# Mutational analysis of an antibody Fv against CsgC

The site on the curli assembly protein CsgC posed a mixed chemical problem. Its strands and loops placed charged and hydroxyl-bearing side chains beside aliphatic and aromatic ones, so a binder had to cover nonpolar surface while supplying partners for the polar groups it buried. All structures and binding outcomes described here came from computation, not experiment.

Target: MHTLLLLAALSNQITFTTTQQGDIYTVIPQVTLNEPCVCQVQILSVRDGVGGQSHTQQKQTLSLPANQPIELSRLSVNISSEDSVKIIVTVSDGQSLHLSQQWPPSAQ

Starting Fv: VH: QVQLVQSGAEVKKPGASVKVSCKASGYTFILYNINWVRQAPGQGLEWMGDIDPASGNTQYDKKFQGRVTMTRDTSISTAYMELSRLRSDDTAVYYCARSRNFDAFARSMDVWGQGTTVTVSS VL: DIQMTQSPSFLSASVGDRVTITCRASQGISKNLAWYQQKPEKAPKRLIYAASKLTSGVPSRFSGSGSGTEFTLTISSLQPEDFATYYCQQYLSNPLTFGQGTKLEIK

Predicted complex (target, then binder):
């Protein structure tokens, strides 16, 4: 018996899981890669709110496996009706791999 | 103070193009969408499209698809709207307006530019 | 496209009157509705968002109500500076659309 299996490669992508309780958002950026990577992960948070403006940046080098979504962070943010927030995630190997994605996503 | 300041009035002939600028100040430019809305003389308001300055992604009303291009330069906090193949019924005041686009549907416009009059005449 | 229809198109009232302007959406928009005031030769100014939330700095005589397809803007005691054209706007879906406007004249 000879069975030929076709492997479907996953696209390299950054995705977000979001849950909301009132004004509190839990945002979980994830990356899925089709090959393993020792990658730099950068998370940039930008906010305008009643308390003023803030800009924070986190960088890590991570050993990321292939073919499964990997949770990069778990962010808990309080966003009221007058606040504005963007979270921008990049994943790069310093060579040909460069992924960038934002939360909230751009409208389609 | 939050403000949007637009480029000055334009007079154009049919078939030409116009590019209107909208410079933002007093807030973090990449956090808000910039909408473009026009108003013909004596008429109501007409949404043309918007841009998310963080990604550069745009959405256009189908009426303007193929004639309008919205861009931005984040280094100078400025958005642009270019309308091509102008005709006389494009004569209007063109406004930029920001919206707090936190989710896909929070798109009312809380701050408006002063407007740019574009006159298209033969 | 979601069509927004305002009524009346014109309204004349005296200082101190209670004024109501209505806006109907061609399909349900939940509370995704804003109201704008525009004075001659000026940019619009947002009065109300989310159907009923007052924009900061807007006088409390302005209020909004409604959900789904029927919405109202109320001015509880009309002032001379309220002479303007008023627009509703839906923001549930693209294209964003405005009502045709209601011109309010003060006697």
């Amino acid at each position: 018996m000879h069975t030929l299996l076709l492997l479907a490669a996953l696209s390299n992508q950054i995705t977000f899981t979001t849950t909301q309780q009132g004004d509190i958002y839990t945002v979980i950026p994830q990356v899925t890669l089709n090959e393993p990577c020792v990658c730099q992960v950068q998370i940039l948070s930008v906010r305008d709110g009643v308390g003023g403006q803030s800009h924070t940046q986190q960088k890590q080098t991570l050993s990321l496996p292939a073919n499964q979504p990997i949770e990069l962070s778990r962010l808990s943010v309080n966003i009221s009706s007058e606040d504005s927030v963007k979270i921008i995630v990049t994943v790069s190997d310093g060579q040909s791999l460069h992924l960038s994605q934002q939360w909230p996503p751009s409208a389609q | 103070q939050v403000q949007l300041v637009q480029s000055g009035a334009e007079v154009k002939k049919p078939g030409a193009s116009v590019k209107v600028s909208c410079k933002a100040s007093g807030y973090t430019f990449i956090l808000y969408n910039i909408n473009w809305v026009r108003q013909a003389p004596g008429q109501g308001l007409e949404w043309m499209g918007d841009i998310d300055p963080a990604s550069g992604n745009t959405q256009y009303d189908k009426k303007f698809q193929g004639r309008v291009t919205m861009t931005r330069d984040t280094s100078i906090s400025t958005a642009y709207m270019e309308l091509s193949r102008l005709r006389s019924d494009d004569t209007a005041v063109y406004y930029c307006a920001r919206s707090r686009n936190f989710d896909a549907f929070a798109r009312s416009m809380d701050v408006w530019g002063q407007g740019t009059t574009v006159t298209v005449s033969s | 496209d979601i069509q927004m229809t305002q009524s009346p198109s014109f309204l004349s009232a005296s200082v101190g009157d209670r004024v109501t302007i209505t806006c109907r959406a061609s399909q349900g928009i939940s509370k995704n509705l804003a109201w704008y005031q525009q004075k001659p030769e000026k940019a619009p100014k947002r009065l109300i968002y989310a159907a009923s939330k007052l924009t900061s700095g807007v006088p409390s005589r302005f209020s909004g109500s409604g959900s789904g397809t029927e919405f109202t803007l109320t001015i509880s005691s009309l002032q001379p500076e309220d002479f303007a054209t008023y627009y509703c706007q839906q923001y549930l879906s693209n294209p964003l659309t405005f009502g045709q406007g209601t011109k309010l004249e003060i006697k």

Numbering is sequential along each chain. Antibody residues carry the prefix VH or VL, and unprefixed residues belong to CsgC. Initially, CDR-H1 lay against V46 to D48 and S84 to K86, CDR-H2 met K86, Q102 and S106, and CDR-H3 reached Y25, I79, S81, D83, W103 and P104. At each step, a script mutated the best design so far.

## 1. VH F102Y

VH F102Y was predicted to impair binding and was discarded. In CDR-H3, phenylalanine had rested against Y25, I79, W103 and P104, whereas tyrosine kept only I79 and P104. The added hydroxyl probably suited this largely nonpolar patch poorly.

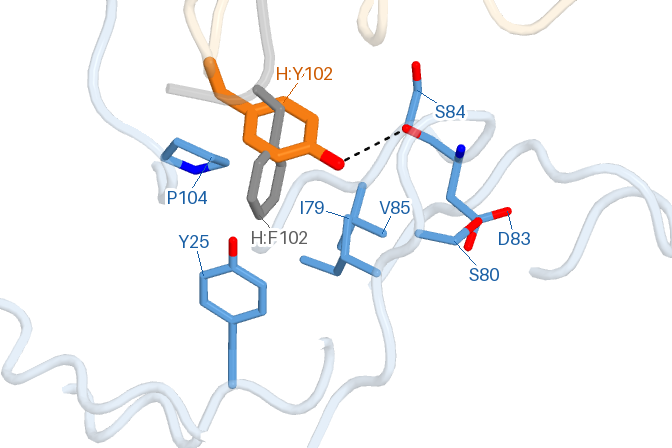
VH F102Y near Y25, I79 and P104, with the old side chain gray, the new one orange and target residues blue. Each close-up shows one of several predicted models, with close polar atoms joined by dashes; the text follows the consensus of the predictions, so the two can differ.

## 2. VH A104P

Predicted affinity was essentially unchanged by VH A104P, which was not retained. Neither residue made lasting contact with CsgC, and CDR-H3 apparently tolerated proline's backbone restriction here.

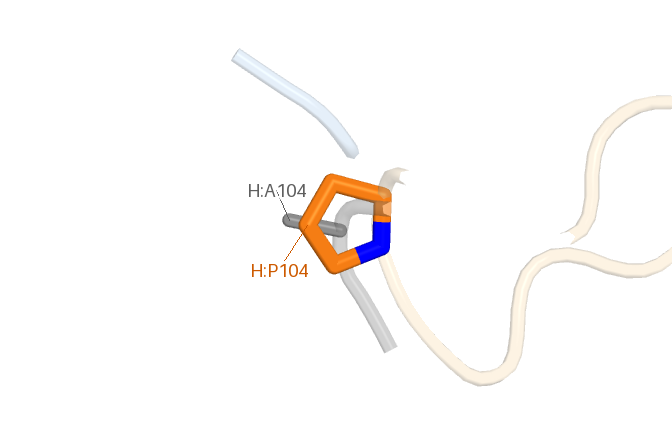
VH A104P, with no target residue near enough to draw.

## 3. VH T28I + A104P + D110N

VH T28I + A104P + D110N ranked lower and was dropped. VH T28 in CDR-H1 had hydrogen-bonded to D48 through backbone and side chain, while the CDR-H3 positions lacked stable contacts. The variant could not be placed reliably, so loss of the threonine hydroxyl was only a possible cause.

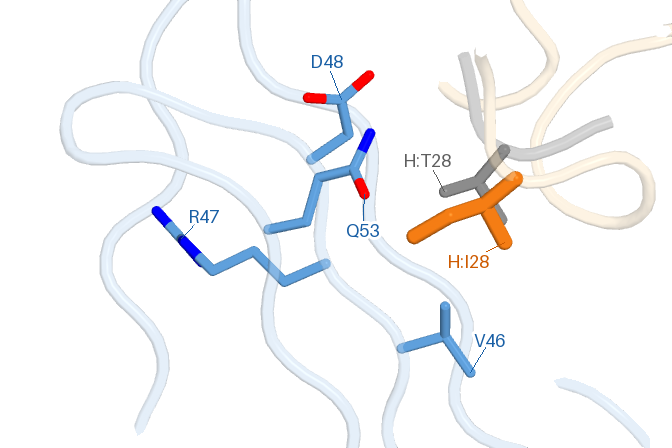
VH T28I beside V46, R47, D48 and Q53.

## 4. VH Y27N + Y32S + F102I

With VH Y27N + Y32S + F102I, the Fv was far less likely to bind, by the model, and the starting design stood. VH Y27 had grazed D48 and Q53, VH Y32 had leaned on S84, and VH F102 had covered the nonpolar patch. Shrinking all these aromatics may have removed too much packing, but no dependable pose emerged.

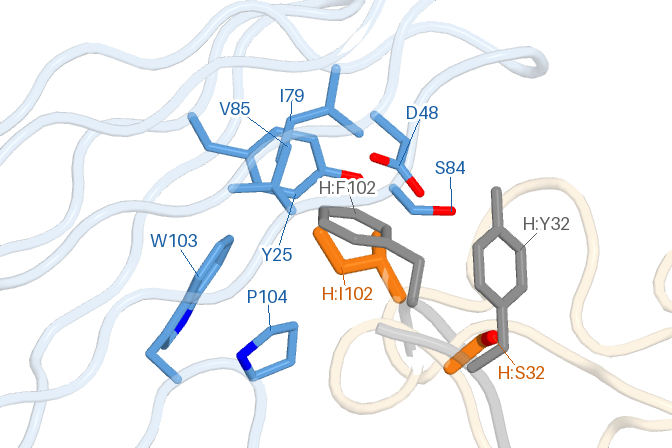
VH F102I + Y32S with Y25, D48, I79, S84 and W103.

## 5. VH T28I + F102V + D103G

VH T28I + F102V + D103G was expected to hurt and was set aside. VH I28 exchanged hydrogen bonding to D48 for contact with V46 and Q53, although VH Y32 now bonded to D48. VH V102, perhaps too short, lost Y25 and W103, and VH G103 only brushed Y25. The individual effects could not be separated.

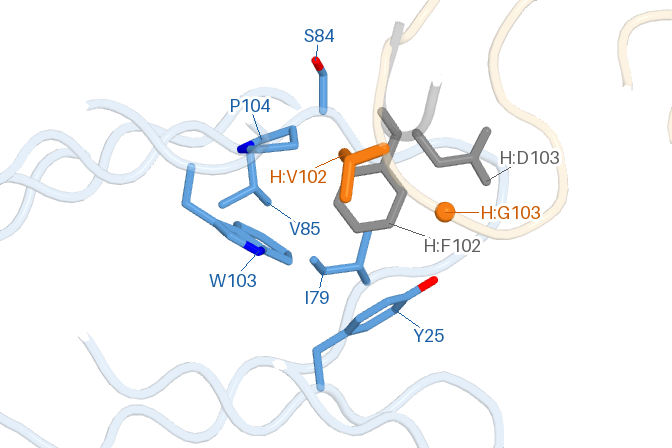
VH F102V + D103G near Y25, I79, W103 and P104.

## 6. VH L31M

Predicted affinity was much lower with VH L31M, which was rejected. This CDR-H1 leucine had nestled among V46, R47, D48, S84, V85 and K86, its backbone hydrogen-bonded to S84. Methionine left the binding mode uncertain. Since both are hydrophobic, leucine's compact, branched shape probably mattered.

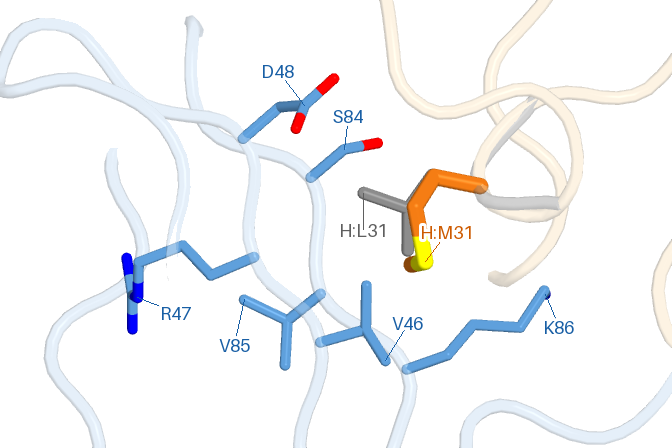
VH L31M overlaid on the earlier pose, among V46, D48, S84 and K86.

## 7. VH D52S + S55H

VH D52S + S55H ranked far lower and was not kept. In CDR-H2, VH D52 had formed a salt bridge with K86 and hydrogen bonds with Q102 and S106, residues that VH S55 only skimmed. No reliable complex was obtained. Losing the carboxylate was a plausible cause, though histidine's bulk could have contributed.

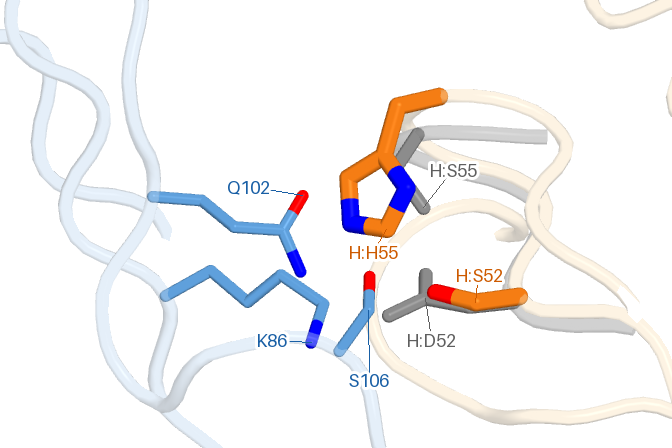
VH D52S + S55H superimposed on the earlier pose, with K86, Q102 and S106.

## 8. VH L31W + D52S + R100Q

VH L31W + D52S + R100Q was predicted to impair binding severely and was discarded. It enlarged the closely surrounded leucine, removed the charge facing K86, and replaced the CDR-H3 arginine that bonded to the backbone of S81 and D83. Any of these could have mattered, and the pose was too uncertain to tell.

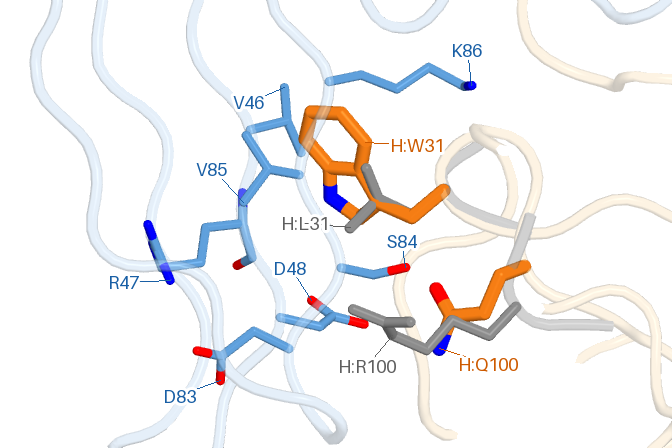
VH L31W + R100Q overlaid on the earlier pose, near V46, D48, D83 and K86.

## 9. VH A54L

VH A54L was predicted to improve binding and gave the new best design so far. Alanine in CDR-H2 had touched only K86, while leucine also reached I88 and Q102, probably burying more nonpolar strand surface. Elsewhere, hydrogen bonds appeared from VH T28 to Q53 and from VL Y49 to S81.

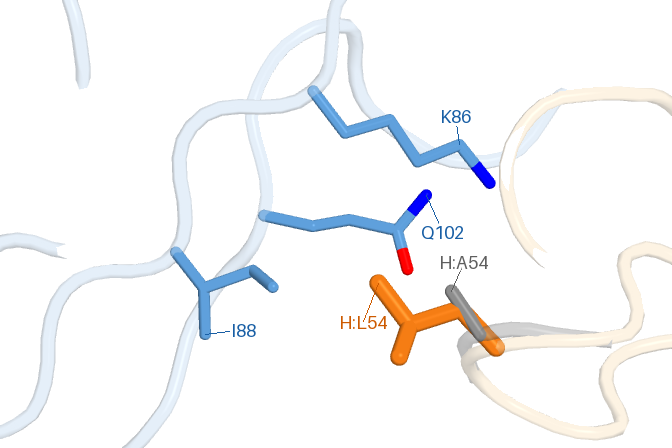
VH A54L beside K86, I88 and Q102.

## 10. VH Y27K + T28N + D52H

By the model, VH Y27K + T28N + D52H made binding much less likely, and it was dropped. VH Y27 had scarcely met D48, but VH T28 had bonded to D48 and Q53, and VH D52 had paired with K86. Disruption of these polar contacts was a reasonable inference, although the new geometry was unresolved.

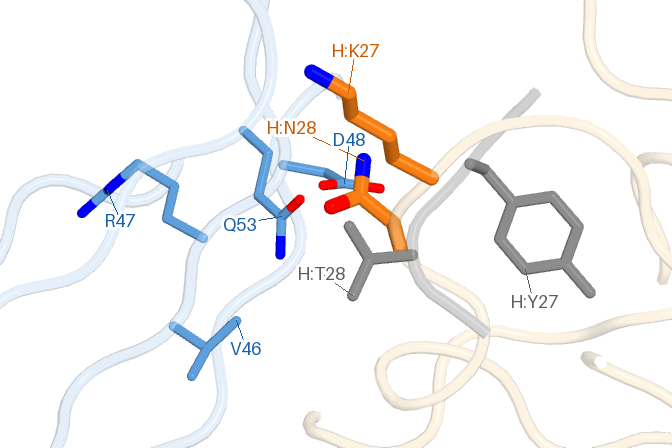
VH Y27K + T28N placed on the earlier pose, near D48 and Q53.

## 11. VH R100L

VH R100L was expected to hurt greatly and was rejected. Arginine had lain against S81 and hydrogen-bonded to the D83 backbone. Leucine touched S84 instead, and the bond from VL Y49 to S81 vanished, though VH Y32 gained contact with D48. This target loop appeared to favor a long hydrogen-bond donor over hydrocarbon.

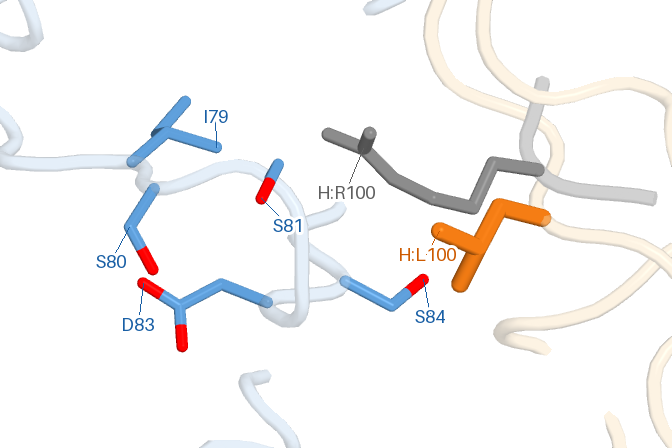
VH R100L with S80, S81, D83 and S84.

## 12. VH I30D + R100H

Predicted affinity was far lower for VH I30D + R100H, which was not retained. The backbone of VH I30 in CDR-H1 had bonded to K86. Histidine may have lacked arginine's reach toward D83, but with paired mutations and no trustworthy pose, the cause remained open.

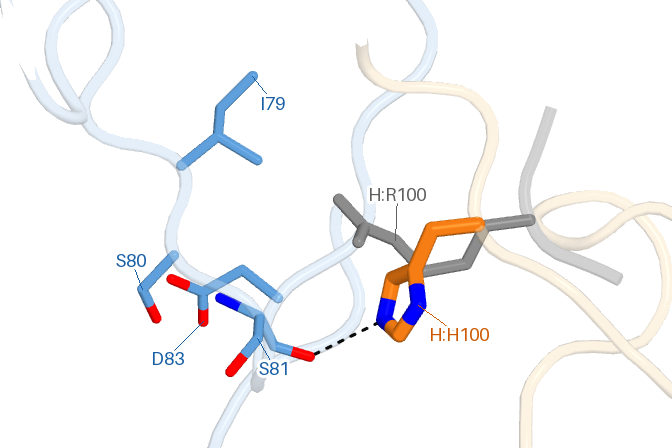
VH R100H near I79, S80, S81 and D83.

## 13. VH N57I + F102L

VH N57I + F102L ranked higher and was carried forward with VH A54L. In CDR-H2, VH I57 touched S106 as asparagine had. VH L102 kept Y25, I79 and W103 but released P104, while VH N101 gained a hydrogen bond to the P105 backbone. The patch thus seemed not to require an aromatic ring, though neither mutation could be credited alone.

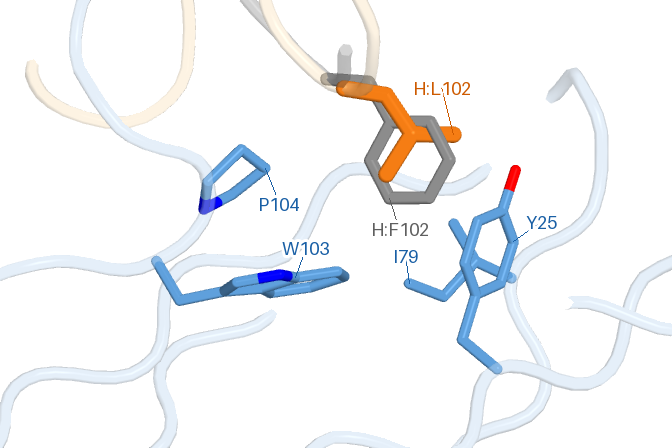
VH F102L among Y25, I79, W103 and P104.

## 14. VH Y27R + S55L + Q59H

VH Y27R + S55L + Q59H was predicted to impair binding sharply and was set aside. VH R27 met Q53, and VH L55 traded a hydrogen bond to S106 for packing against Q101 and Q102. VH Q59 had touched A107 and Q108, whereas histidine touched S106 and bonded to the A107 backbone. Despite added packing elsewhere, VH T28 lost its hydrogen bonds to D48 and Q53, suggesting that the polar losses outweighed the gains.

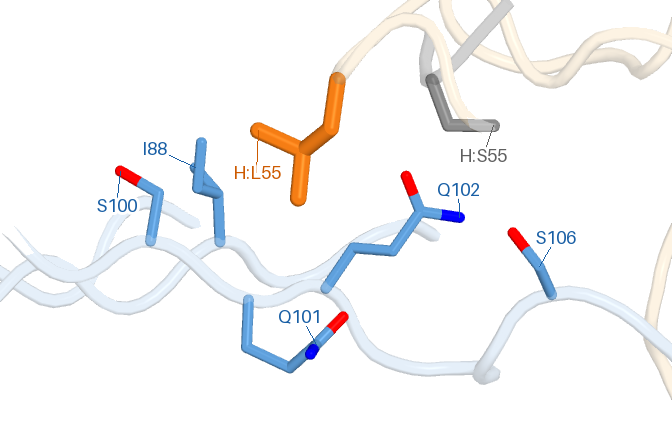
VH S55L beside I88, Q101, Q102 and S106.

## 15. VH L102I

VH L102I ranked about level with the best design so far and was not adopted. Isoleucine kept Y25 and I79, lost W103, and added S84, V85 and P104. The isomers apparently covered the patch differently but comparably well.

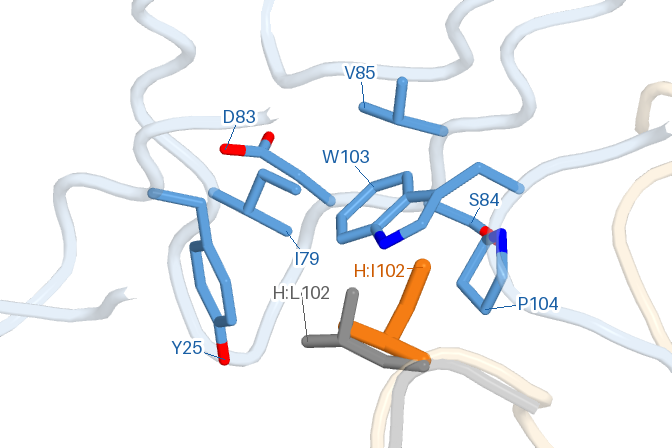
VH L102I with Y25, I79, V85, W103 and P104.

## 16. VH N101P + L102I + D103G

VH N101P + L102I + D103G was expected to help and was kept. VH P101 rested on P104 in place of the hydrogen bond to P105, VH I102 met Y25, W103 and P104, and VH G103, like aspartate, only grazed Y25. Packing by VH R100 shifted from S81 to S84, VH F105 gained S80, VH Y32 gained D48, and VH L31 lost V85. Because VH L102I alone had been neutral, proline, glycine or the combination may have reshaped CDR-H3 favorably.

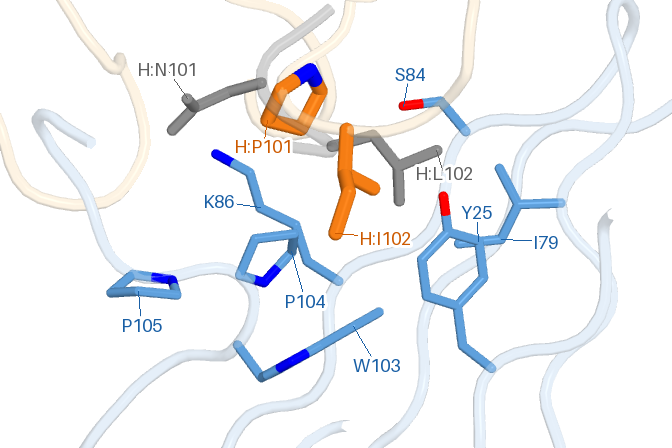
VH N101P + L102I near Y25, W103, P104 and P105.

## 17. VH R100A + P101H

VH R100A + P101H ranked far lower and was discarded. Arginine had bonded to the backbone of S81 and D83 and touched S84, whereas alanine held no lasting contact. VH H101 retained P104 and both packed against and hydrogen-bonded to K86. VH L31 regained V85, but VH Y32 lost D48 and VH F105 lost S80. Step 11 pointed to the missing arginine as the likelier cause.

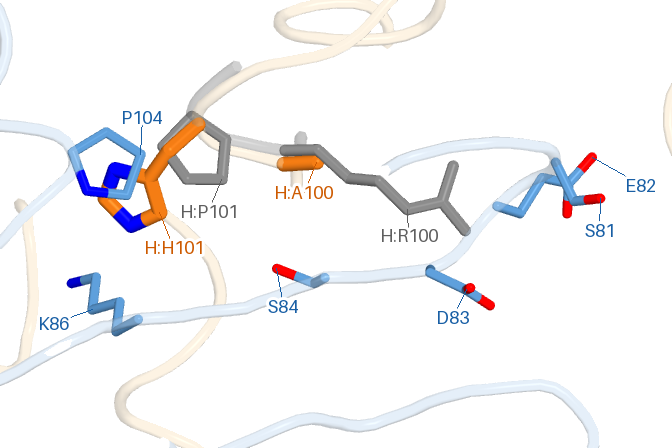
VH R100A + P101H with S81, D83, K86 and P104.

## Final design and interface requirements

The overall best design came from step 16 and carried VH A54L + N57I + N101P + F102I + D103G. It ranked far higher than the start, with a confidently predicted interface.

Final Fv: VH: QVQLVQSGAEVKKPGASVKVSCKASGYTFILYNINWVRQAPGQGLEWMGDIDPLSGITQYDKKFQGRVTMTRDTSISTAYMELSRLRSDDTAVYYCARSRPIGAFARSMDVWGQGTTVTVSS VL: DIQMTQSPSFLSASVGDRVTITCRASQGISKNLAWYQQKPEKAPKRLIYAASKLTSGVPSRFSGSGSGTEFTLTISSLQPEDFATYYCQQYLSNPLTFGQGTKLEIK

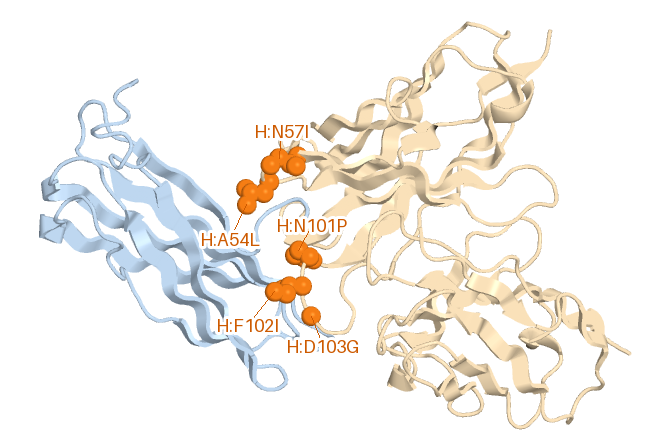
The final complex, with CsgC pale blue, the Fv pale orange and side chains differing from the start as orange spheres.

The predictions favored preserving the polar framework of the interface: arginine at VH 100 for the backbone of S81 and D83, aspartate at VH 52 for K86, Q102 and S106, and threonine at VH 28 for D48 and Q53. Only the arginine was tested alone, so the evidence for the others was less direct.

Around these, they favored branched aliphatic side chains: leucine at VH 31 among V46, D48 and K86, leucine at VH 54 reaching I88, and leucine or isoleucine at VH 102 on the patch around Y25. VH I57, VH P101 and VH G103 were supported only in combinations. The predictions argued against methionine at VH 31, tyrosine at VH 102, shorter replacements for VH R100, and giving up the polar framework in exchange for extra packing.